The target is a probable nicotinate-nucleotide adenylyltransferase from Megasphaera, and the sequence shown may be a single domain of it.

Target sequence: MSRNDGTKKGIVLFGGTFNPIHQGHIRLCCSAWKAVHPRLVVLMPTQPFYKELNTEASQRIEMCQRAVENLPFPVAVDGYEIQQGSSCRTYDTLCAMKQKFPDDPLYLLMGSDTFLSFSYWYRWQECGRMAGLLVGMRKSDDREQIEMVKSLVEQDGISVRLLDHQADDISSHDIRQHQEKQREELAPAVYTYIREHHLYGNDTER

The site is mostly helical. One stretch supplies target D113, L116, S117, S119, Y120 and W124, and another runs from loop residue D142 through E144, Q145, M148, V149, S151, L152 and V153.

The starting minibinder has 75 residues: MKLKAALFAGRLYVLHEGKFYGYPVEIPEGEDPIEVLKTYTQEDLEAALEFAMENPDVDSPEESASELRKRLRRR

Modelled complex:
Amino acid sequence: MSRNDGTKKGIVLFGGTFNPIHQGHIRLCCSAWKAVHPRLVVLMPTQPFYKELNTEASQRIEMCQRAVENLPFPVAVDGYEIQQGSSCRTYDTLCAMKQKFPDDPLYLLMGSDTFLSFSYWYRWQECGRMAGLLVGMRKSDDREQIEMVKSLVEQDGISVRLLDHQADDISSHDIRQHQEKQREELAPAVYTYIREHHLYGNDTER
Amino acid sequence: MKLKAALFAGRLYVLHEGKFYGYPVEIPEGEDPIEVLKTYTQEDLEAALEFAMENPDVDSPEESASELRKRLRRR
């Protein structure tokens, strides 16, 4: 009869192109889970307007599903942004998430490079009112710069937590260029999918 | 001394003695703030810091941002 249905743990939204999803993304999800113990992590593949992709949206969704299927906590892959198209911004997604999960606190998971540009997002202050920020750190970060932006964002009353996570410099771009050398940075089922569907022009990356 | 800076919400912030000093700047449409930040020299950061310290009331006005940016970029 209380709100003790397990809904108070929160929902983590993690948006990205995921072309392809890799172990760096997975480790970031794990860091978010350890930090706030959400009842669900939502992977939200995007449809970028200004970026040509050699991969279908359905293929990126399938790779995400394969990458997360064996994780020891709930992860859903949600096609909302792809369905809405390239004009969908994170503000719109957060509004939809608030309607879908009205009793859950929301968290927005992002990498440090994305965080440095957060204040230039469409309606970024409203985004921060809807969701606390969880920021993954990378080895190459200028930590003092990240702390500056954190302090500035917090002056608007927005919650920012820097995750105790030191990701290697894994990039989807490097994986697309050097699939065999970067094989261990992919979940085995994702690597198999890439090979079966001949993604990313395998023959040109030696 | 190398000044540390960040672009945030339309301002170039410079960290000096534990405090943030913000100078309004325009980011050209379509440009990445991270890449724009790399275009500022240490001399630019020093000038922005000096101006912000001397003009604490300039937080908002676009005209002040426009004037100082033109001065930093004139010639």
């Amino acid at each position: 009869m209380s709100r003790n249905d397990g809904t108070k743990k929160g929902i983590v939204l993690f948006g990205g192109t995921f072309n392809p999803i890799h172990q760096g993304h997975i480790r970031l999800c794990c860091s978010a889970w350890k930090a706030v113990h959400p009842r669900l992590v939502v992977l939200m593949p995007t449809q970028p307007f200004y970026k040509e992709l050699n991969t279908e949206a359905s293929q990126r969704i399938e790779m995400c599903q394969r990458a997360v299927e064996n994780l020891p906590f709930p992860v859903a892959v949600d096609g909302y942004e792809i369905q809405q198209g390239s004009s969908c911004r994170t503000y719109d997604t957060l509004c939809a998430m608030k309607q879908k999960f009205p009793d859950d606190p929301l968290y927005l998971l992002m990498g440090s490079d994305t965080f440095l540009s957060f204040s230039y997002w469409y309606r970024w202050q409203e985004c921060g009112r809807m969701a606390g920020l969880l920021v993954g750190m990378r080895k190459s970060d200028d930590r003092e710069q990240i702390e500056m932006v954190k302090s500035l964002v917090e002056q608007d009353g927005i919650s920012v937590r820097l995750l105790d996570h030191q990701a290697d410099d894994i990039s989807s771009h490097d994986i697309r260029q050097h699939q065999e050398k970067q094989r261990e940075e992919l979940a085995p089922a994702v690597y198999t999918y890439i090979r079966e569907h001949h993604l990313y022009g395998n023959d040109t990356e030696r | 001394m190398k000044l540390k800076a960040a672009l945030f919400a339309g301002r170039l912030y410079v960290l000096h003695e534990g405090k943030f000093y913000g100078y309004p700047v325009e980011i050209p449409e379509g440009e990445d703030p991270i890449e724009v930040l790399k275009t500022y020299t240490q001399e630019d950061l020093e000038a922005a810091l000096e101006f912000a310290m001397e003009n604490p009331d300039v937080d908002s006005p676009e005209e002040s941002a426009s004037e100082l940016r033109k001065r930093l970029r004139r010639r």

All structures and effects on binding here come from a computer model, not from measurement. Each variant is made from the running best, initially this starting design, and compared with it.

## Variant 1: first strand and loops

What does A5V+F8W+G10M+D32M do? Predicted affinity is far lower, and the model cannot place the binder reliably. Binder F8 originally sits among target S119, W124, V149, L152 and V153, while the backbones of A5, F8 and G10 make hydrogen bonds. Larger side chains may crowd this region, but no single edit can be blamed.

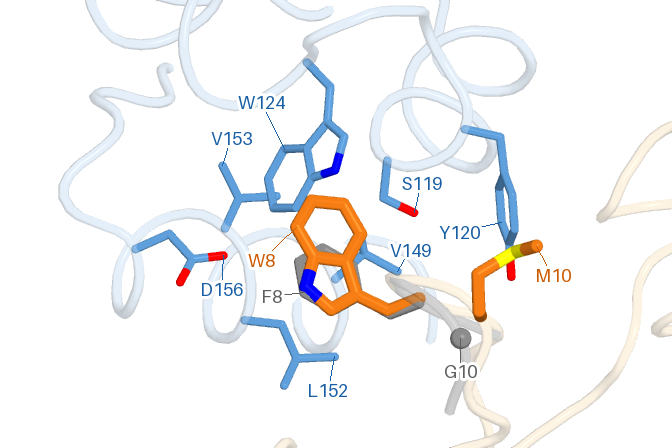
F8W and G10M are shown near target S119, Y120, W124 and L152, with old side chains gray, new ones orange and target residues blue. Throughout, dashed lines are the polar contacts of just the one model drawn; a bond that most other predictions lack is treated as absent in the text.

## Variant 2: around the turn

How does A9R+R11Q fare? It is a much poorer predicted binder, with no dependable bound structure. Binder A9 has a backbone hydrogen bond to target S119, whereas R11 only grazes target Y120. A long, charged arginine may fit badly at position 9, though the pair leaves that unproven.

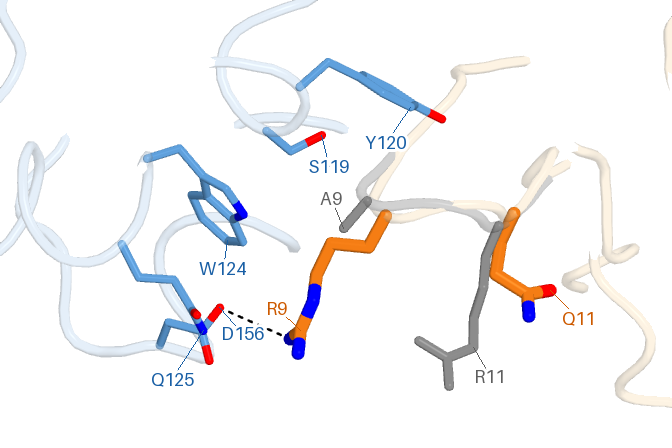
A9R and R11Q are shown near target S119, Y120 and W124.

## Variant 3: turn, strand and loop

What follows from A9G+R11M+L15K+D32Y? A large predicted loss follows, and the binder's position is uncertain. The edits reach both binder A9, bonded to target S119, and binder L15, which rests against target E144 and M148. Glycine could loosen the turn, but the cause remains unresolved.

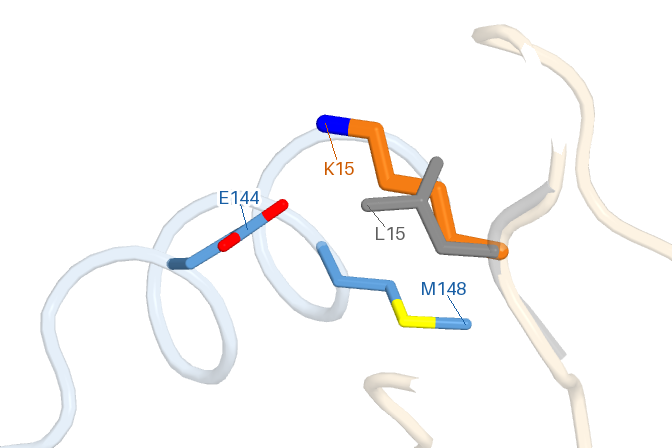
L15K is shown beside target E144 and M148.

## Variant 4: hydrophobic replacements

Does L7F+R11M+L15V+D32L change anything? Predicted affinity is about the same, so the starting design stays. Binder F7 lies against target Y120 as leucine did, and M11 brushes it as arginine did. The shorter V15 keeps target M148 but loses E144. Position 32 gives up its faint touch on target S117, and binder I34 loses target D113. Together, these peripheral changes seem tolerable.

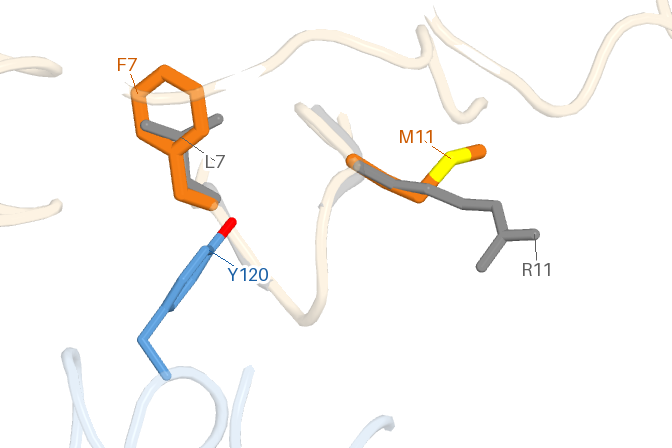
L7F and R11M are shown beside target Y120.

## Variant 5: one hydroxyl

Does Y40F matter? Predicted binding is essentially unchanged, and the edit is not kept. Neither tyrosine nor phenylalanine at this binder loop position makes lasting contact with the target, which probably explains why the hydroxyl is dispensable.

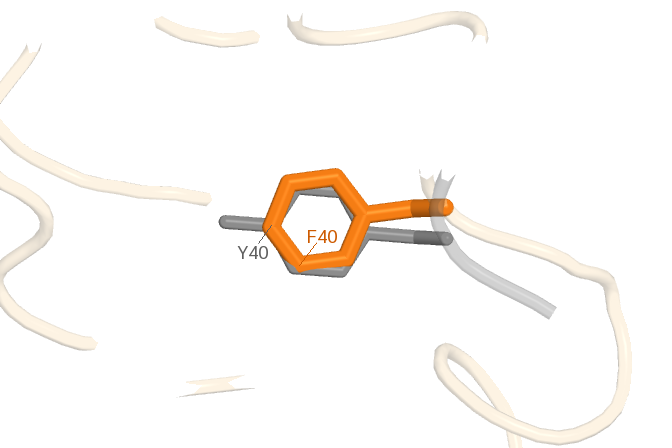
Y40F is shown with no target residue close enough to draw.

## Variant 6: the first helix

What happens with P33D? It is predicted to diminish binding sharply, leaving no trustworthy complex. Binder P33 lies against the ring of target Y120, as do binder L7 and I27. Proline offers a rigid, nonpolar surface that suits an aromatic face. Aspartate probably disrupts that fit by introducing charge, and it may also alter the start of the helix.

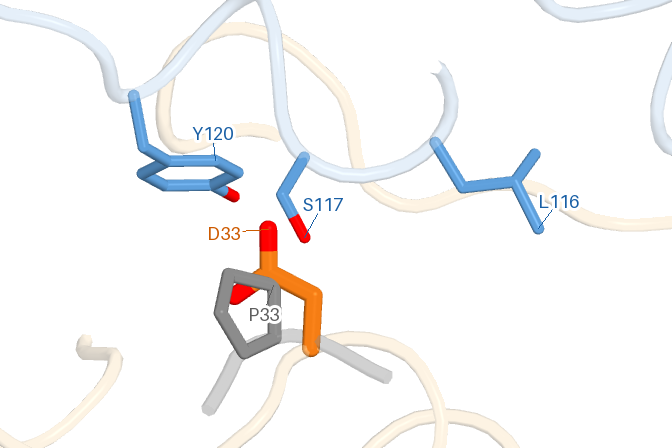
P33D is shown near target L116, S117 and Y120.

## Variant 7: strand neighbours

How does A6L+L7F compare? It is a poorer predicted binder. Binder L6 presses against target Q145, M148 and V149, which alanine scarcely reached, and F7 keeps target Y120. Elsewhere, binder K4 loses target E144, L15 loses M148 and F20 loses S151. Since L7F was tolerated in variant 4, leucine is the likelier culprit, perhaps wedging its neighbours away.

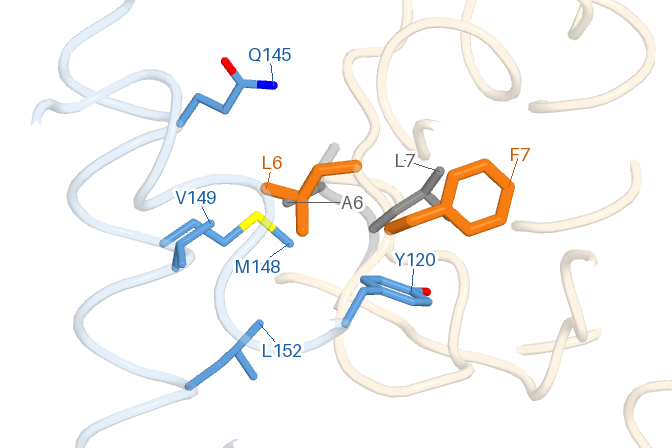
A6L and L7F are shown with target Y120, Q145, M148 and V149.

## Variant 8: valine at position 6

What about A6V alone? Predicted affinity is higher, and this becomes the running best. Binder V6 turns alanine's faint contact with target Q145, M148 and V149 into close packing, without the losses seen in variant 7. Valine favors strands and appears large enough to fill this space without crowding it.

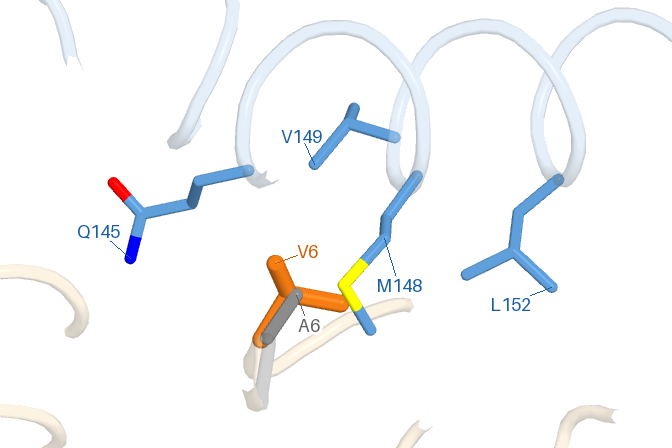
A6V is shown against target Q145, M148, V149 and L152.

## Variant 9: positions 5 and 6

Where does A5R+V6A lead? It brings a large predicted loss, and no reliable binding arrangement emerges. Reverting binder V6 removes the side chain that filled the space by target M148 and V149. Yet the starting design docked with alanine there, so suspicion also falls on arginine at position 5, whose backbone previously bonded to target Q145.

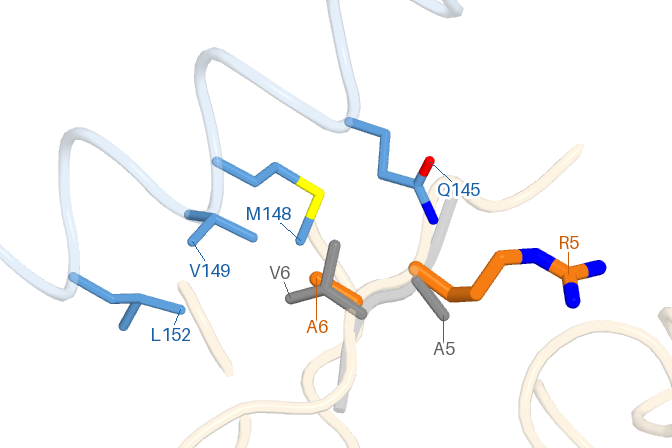
V6A and A5R are shown near target Q145, M148 and V149.

## Variant 10: across the interface

What is the effect of A5F+A9S+F20M+D32Q? Predicted binding holds about level, and the A6V design stays. Binder F5 retains the backbone bond to target Q145, so bulk alone seems acceptable there. Binder S9 keeps its bond to target S119 but loses alanine's contact with W124. Binder M20 holds target M148 and L152 while releasing S151, and Q32 no longer brushes S117.

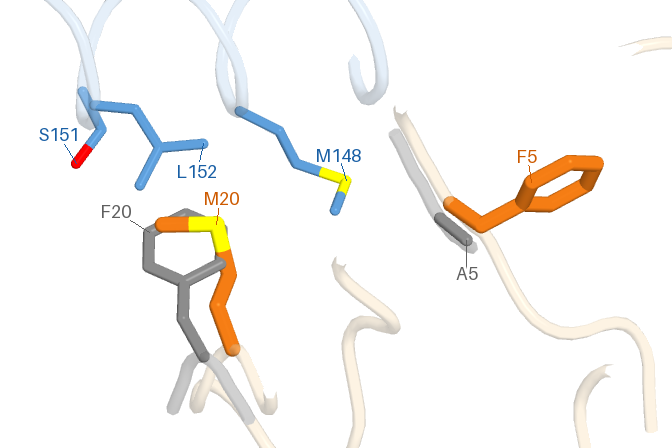
F20M and A5F are shown with target M148, S151 and L152.

## Variant 11: strands, turn and helix

How does K4L+G10W+R11Y+L37T perform? Predicted affinity falls steeply, and the model finds no convincing placement. Leucine cannot form binder K4's salt bridge with target D142. Tryptophan replaces binder G10, whose backbone bonds to target Y120. Turns often need backbone angles that favor glycine, which would fit variant 1 too, but neither variant isolates that position.

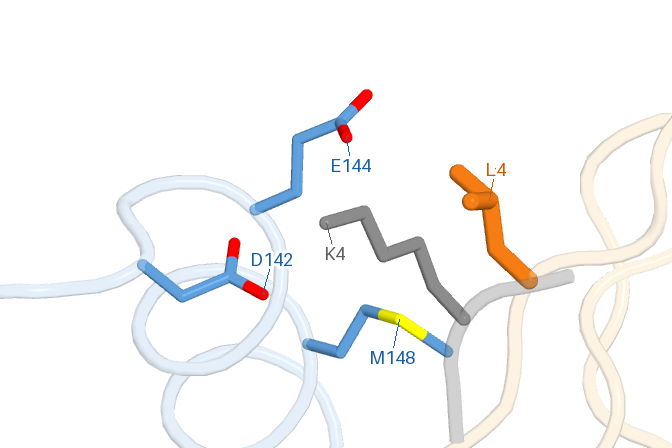
K4L is shown near target D142, E144 and M148.

## Variant 12: two phenylalanines

What does Y13F+I34F bring? The result is a predicted loss. Binder F13 still meets target L152 and F34 still meets target L116, while binder A9 loses target W124. Similar changes at position 9 were tolerated in variant 10, so the contacts do not readily explain this result.

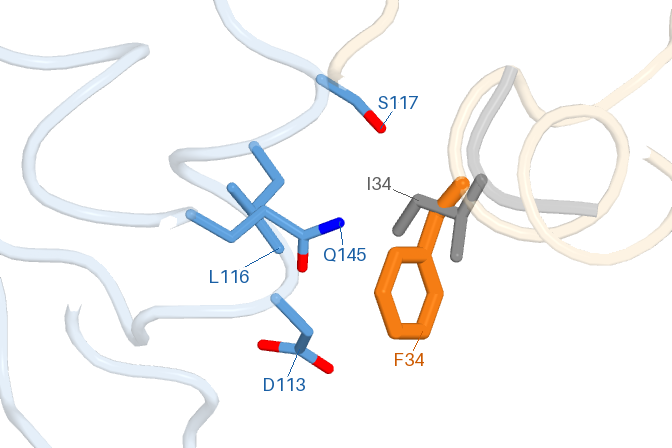
I34F is shown near target D113, L116, S117 and Q145.

## Variant 13: a ring at position 37

How does L37Y turn out? It is predicted to diminish binding. Tyrosine, like leucine, only skims target Q145, so the contacts offer no explanation. The larger ring might disturb the binder's own packing.

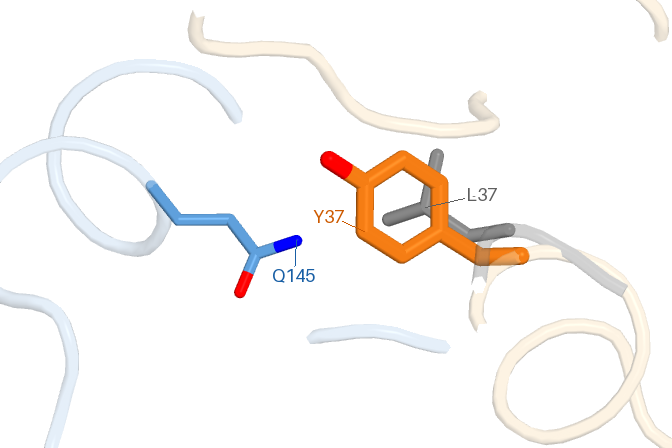
L37Y is shown beside target Q145.

## Variant 14: moving a lysine

What comes of K4F+L15K? This is a better predicted binder and the new running best, carrying A6V along. Binder F4 lies against target D142 and E144 but gives up the D142 salt bridge, and binder A9 loses target W124. Binder K15 keeps leucine's contacts with target E144 and M148 and adds a salt bridge to E144.

Lysine plausibly suits this spot because its hydrocarbon stem can lie along methionine while its tip pairs with glutamate. The edits are not separated, but the loss in variant 3 now seems to owe more to L15K's companions.

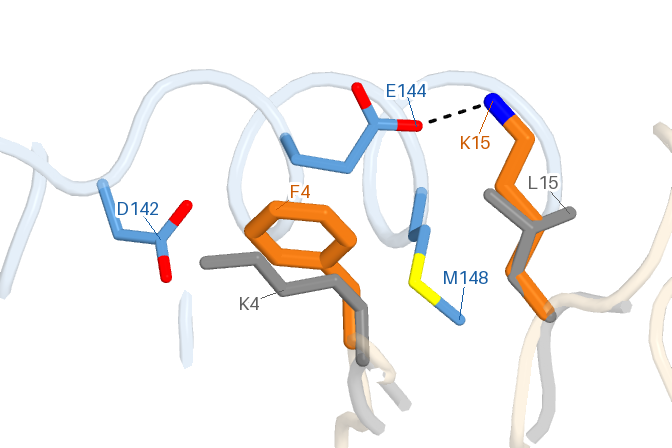
K4F and L15K are shown with target D142, E144 and M148.

## Variant 15: toward the C-terminus

Does S64A+K70R shift the prediction? Predicted affinity hardly moves, and neither edit is kept. Binder position 64, in a loop, and position 70, in the third helix, make no persistent target contact before or after.

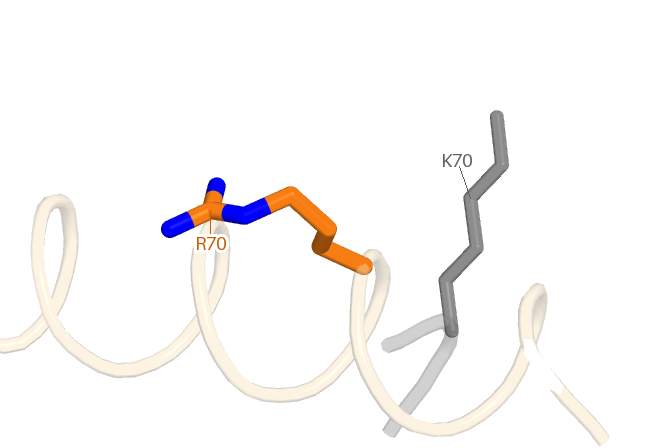
K70R is shown with the old binder laid onto the new pose and no target residue close enough to draw.

## Variant 16: strands and third helix

What does F4K+F20M+A65P+K70R do? It is predicted to boost binding, and all its edits are carried forward. Binder K4 restores the salt bridge to target D142, and binder I34 regains target D113. Binder M20 keeps target M148 and L152 but drops S151, while P65 and R70 have no sustained target contact.

F20M and K70R appeared earlier in neutral variants, so having lysines at both 4 and 15 is a plausible source of the gain. An indirect effect of P65 cannot be excluded.

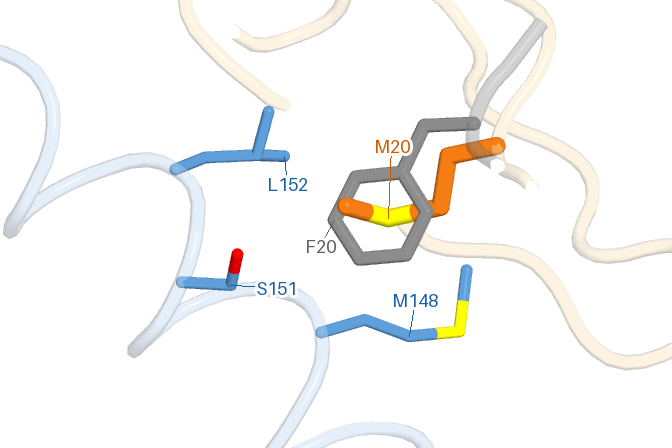
F20M is shown beside target M148, S151 and L152.

## The resulting design

Variant 16 is the overall best, differing from the start by A6V+L15K+F20M+A65P+K70R. Its predicted affinity is far higher, and its interface is modelled with confidence.

Final sequence: MKLKAVLFAGRLYVKHEGKMYGYPVEIPEGEDPIEVLKTYTQEDLEAALEFAMENPDVDSPEESPSELRRRLRRR

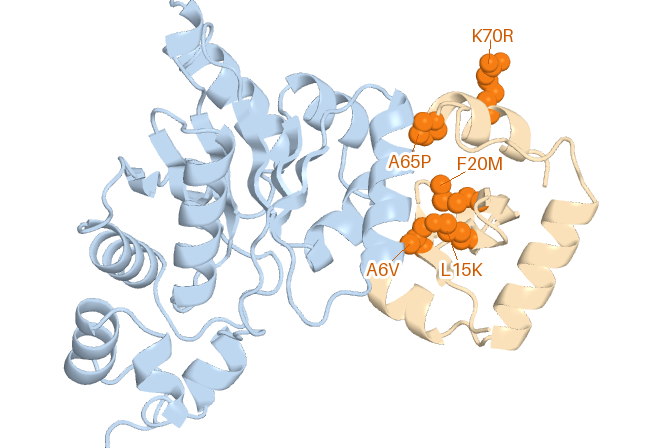
The whole final complex is shown with the target pale blue, the binder pale orange and side chains that differ from the start as orange spheres.

## What this target wants

The predictions favor a binder whose first strand and turn carry the interface, with backbone hydrogen bonds from binder positions 5, 9 and 10 to target Q145, S119 and Y120. Valine at binder position 6, against target Q145, M148 and V149, is the one gain traced to a single edit. Binder F8 occupies the hydrophobic patch at target W124, V149, L152 and V153, with binder Y13 and phenylalanine or methionine at 20 alongside. Target Y120 is best met by nonpolar side chains such as binder L7, I27 and P33, while binder I34 covers L116. At the acidic edge, the predictions favor lysines at binder positions 4 and 15, paired with target D142 and E144.

The clearest edits to avoid are P33D and L37Y, each a predicted loss alone. Leucine at binder position 6, arginine at 5 or 9, glycine at 9, tryptophan at 8, bulky replacements for G10 and the Y13F+I34F pair are also suspect, although they were tested only in combination.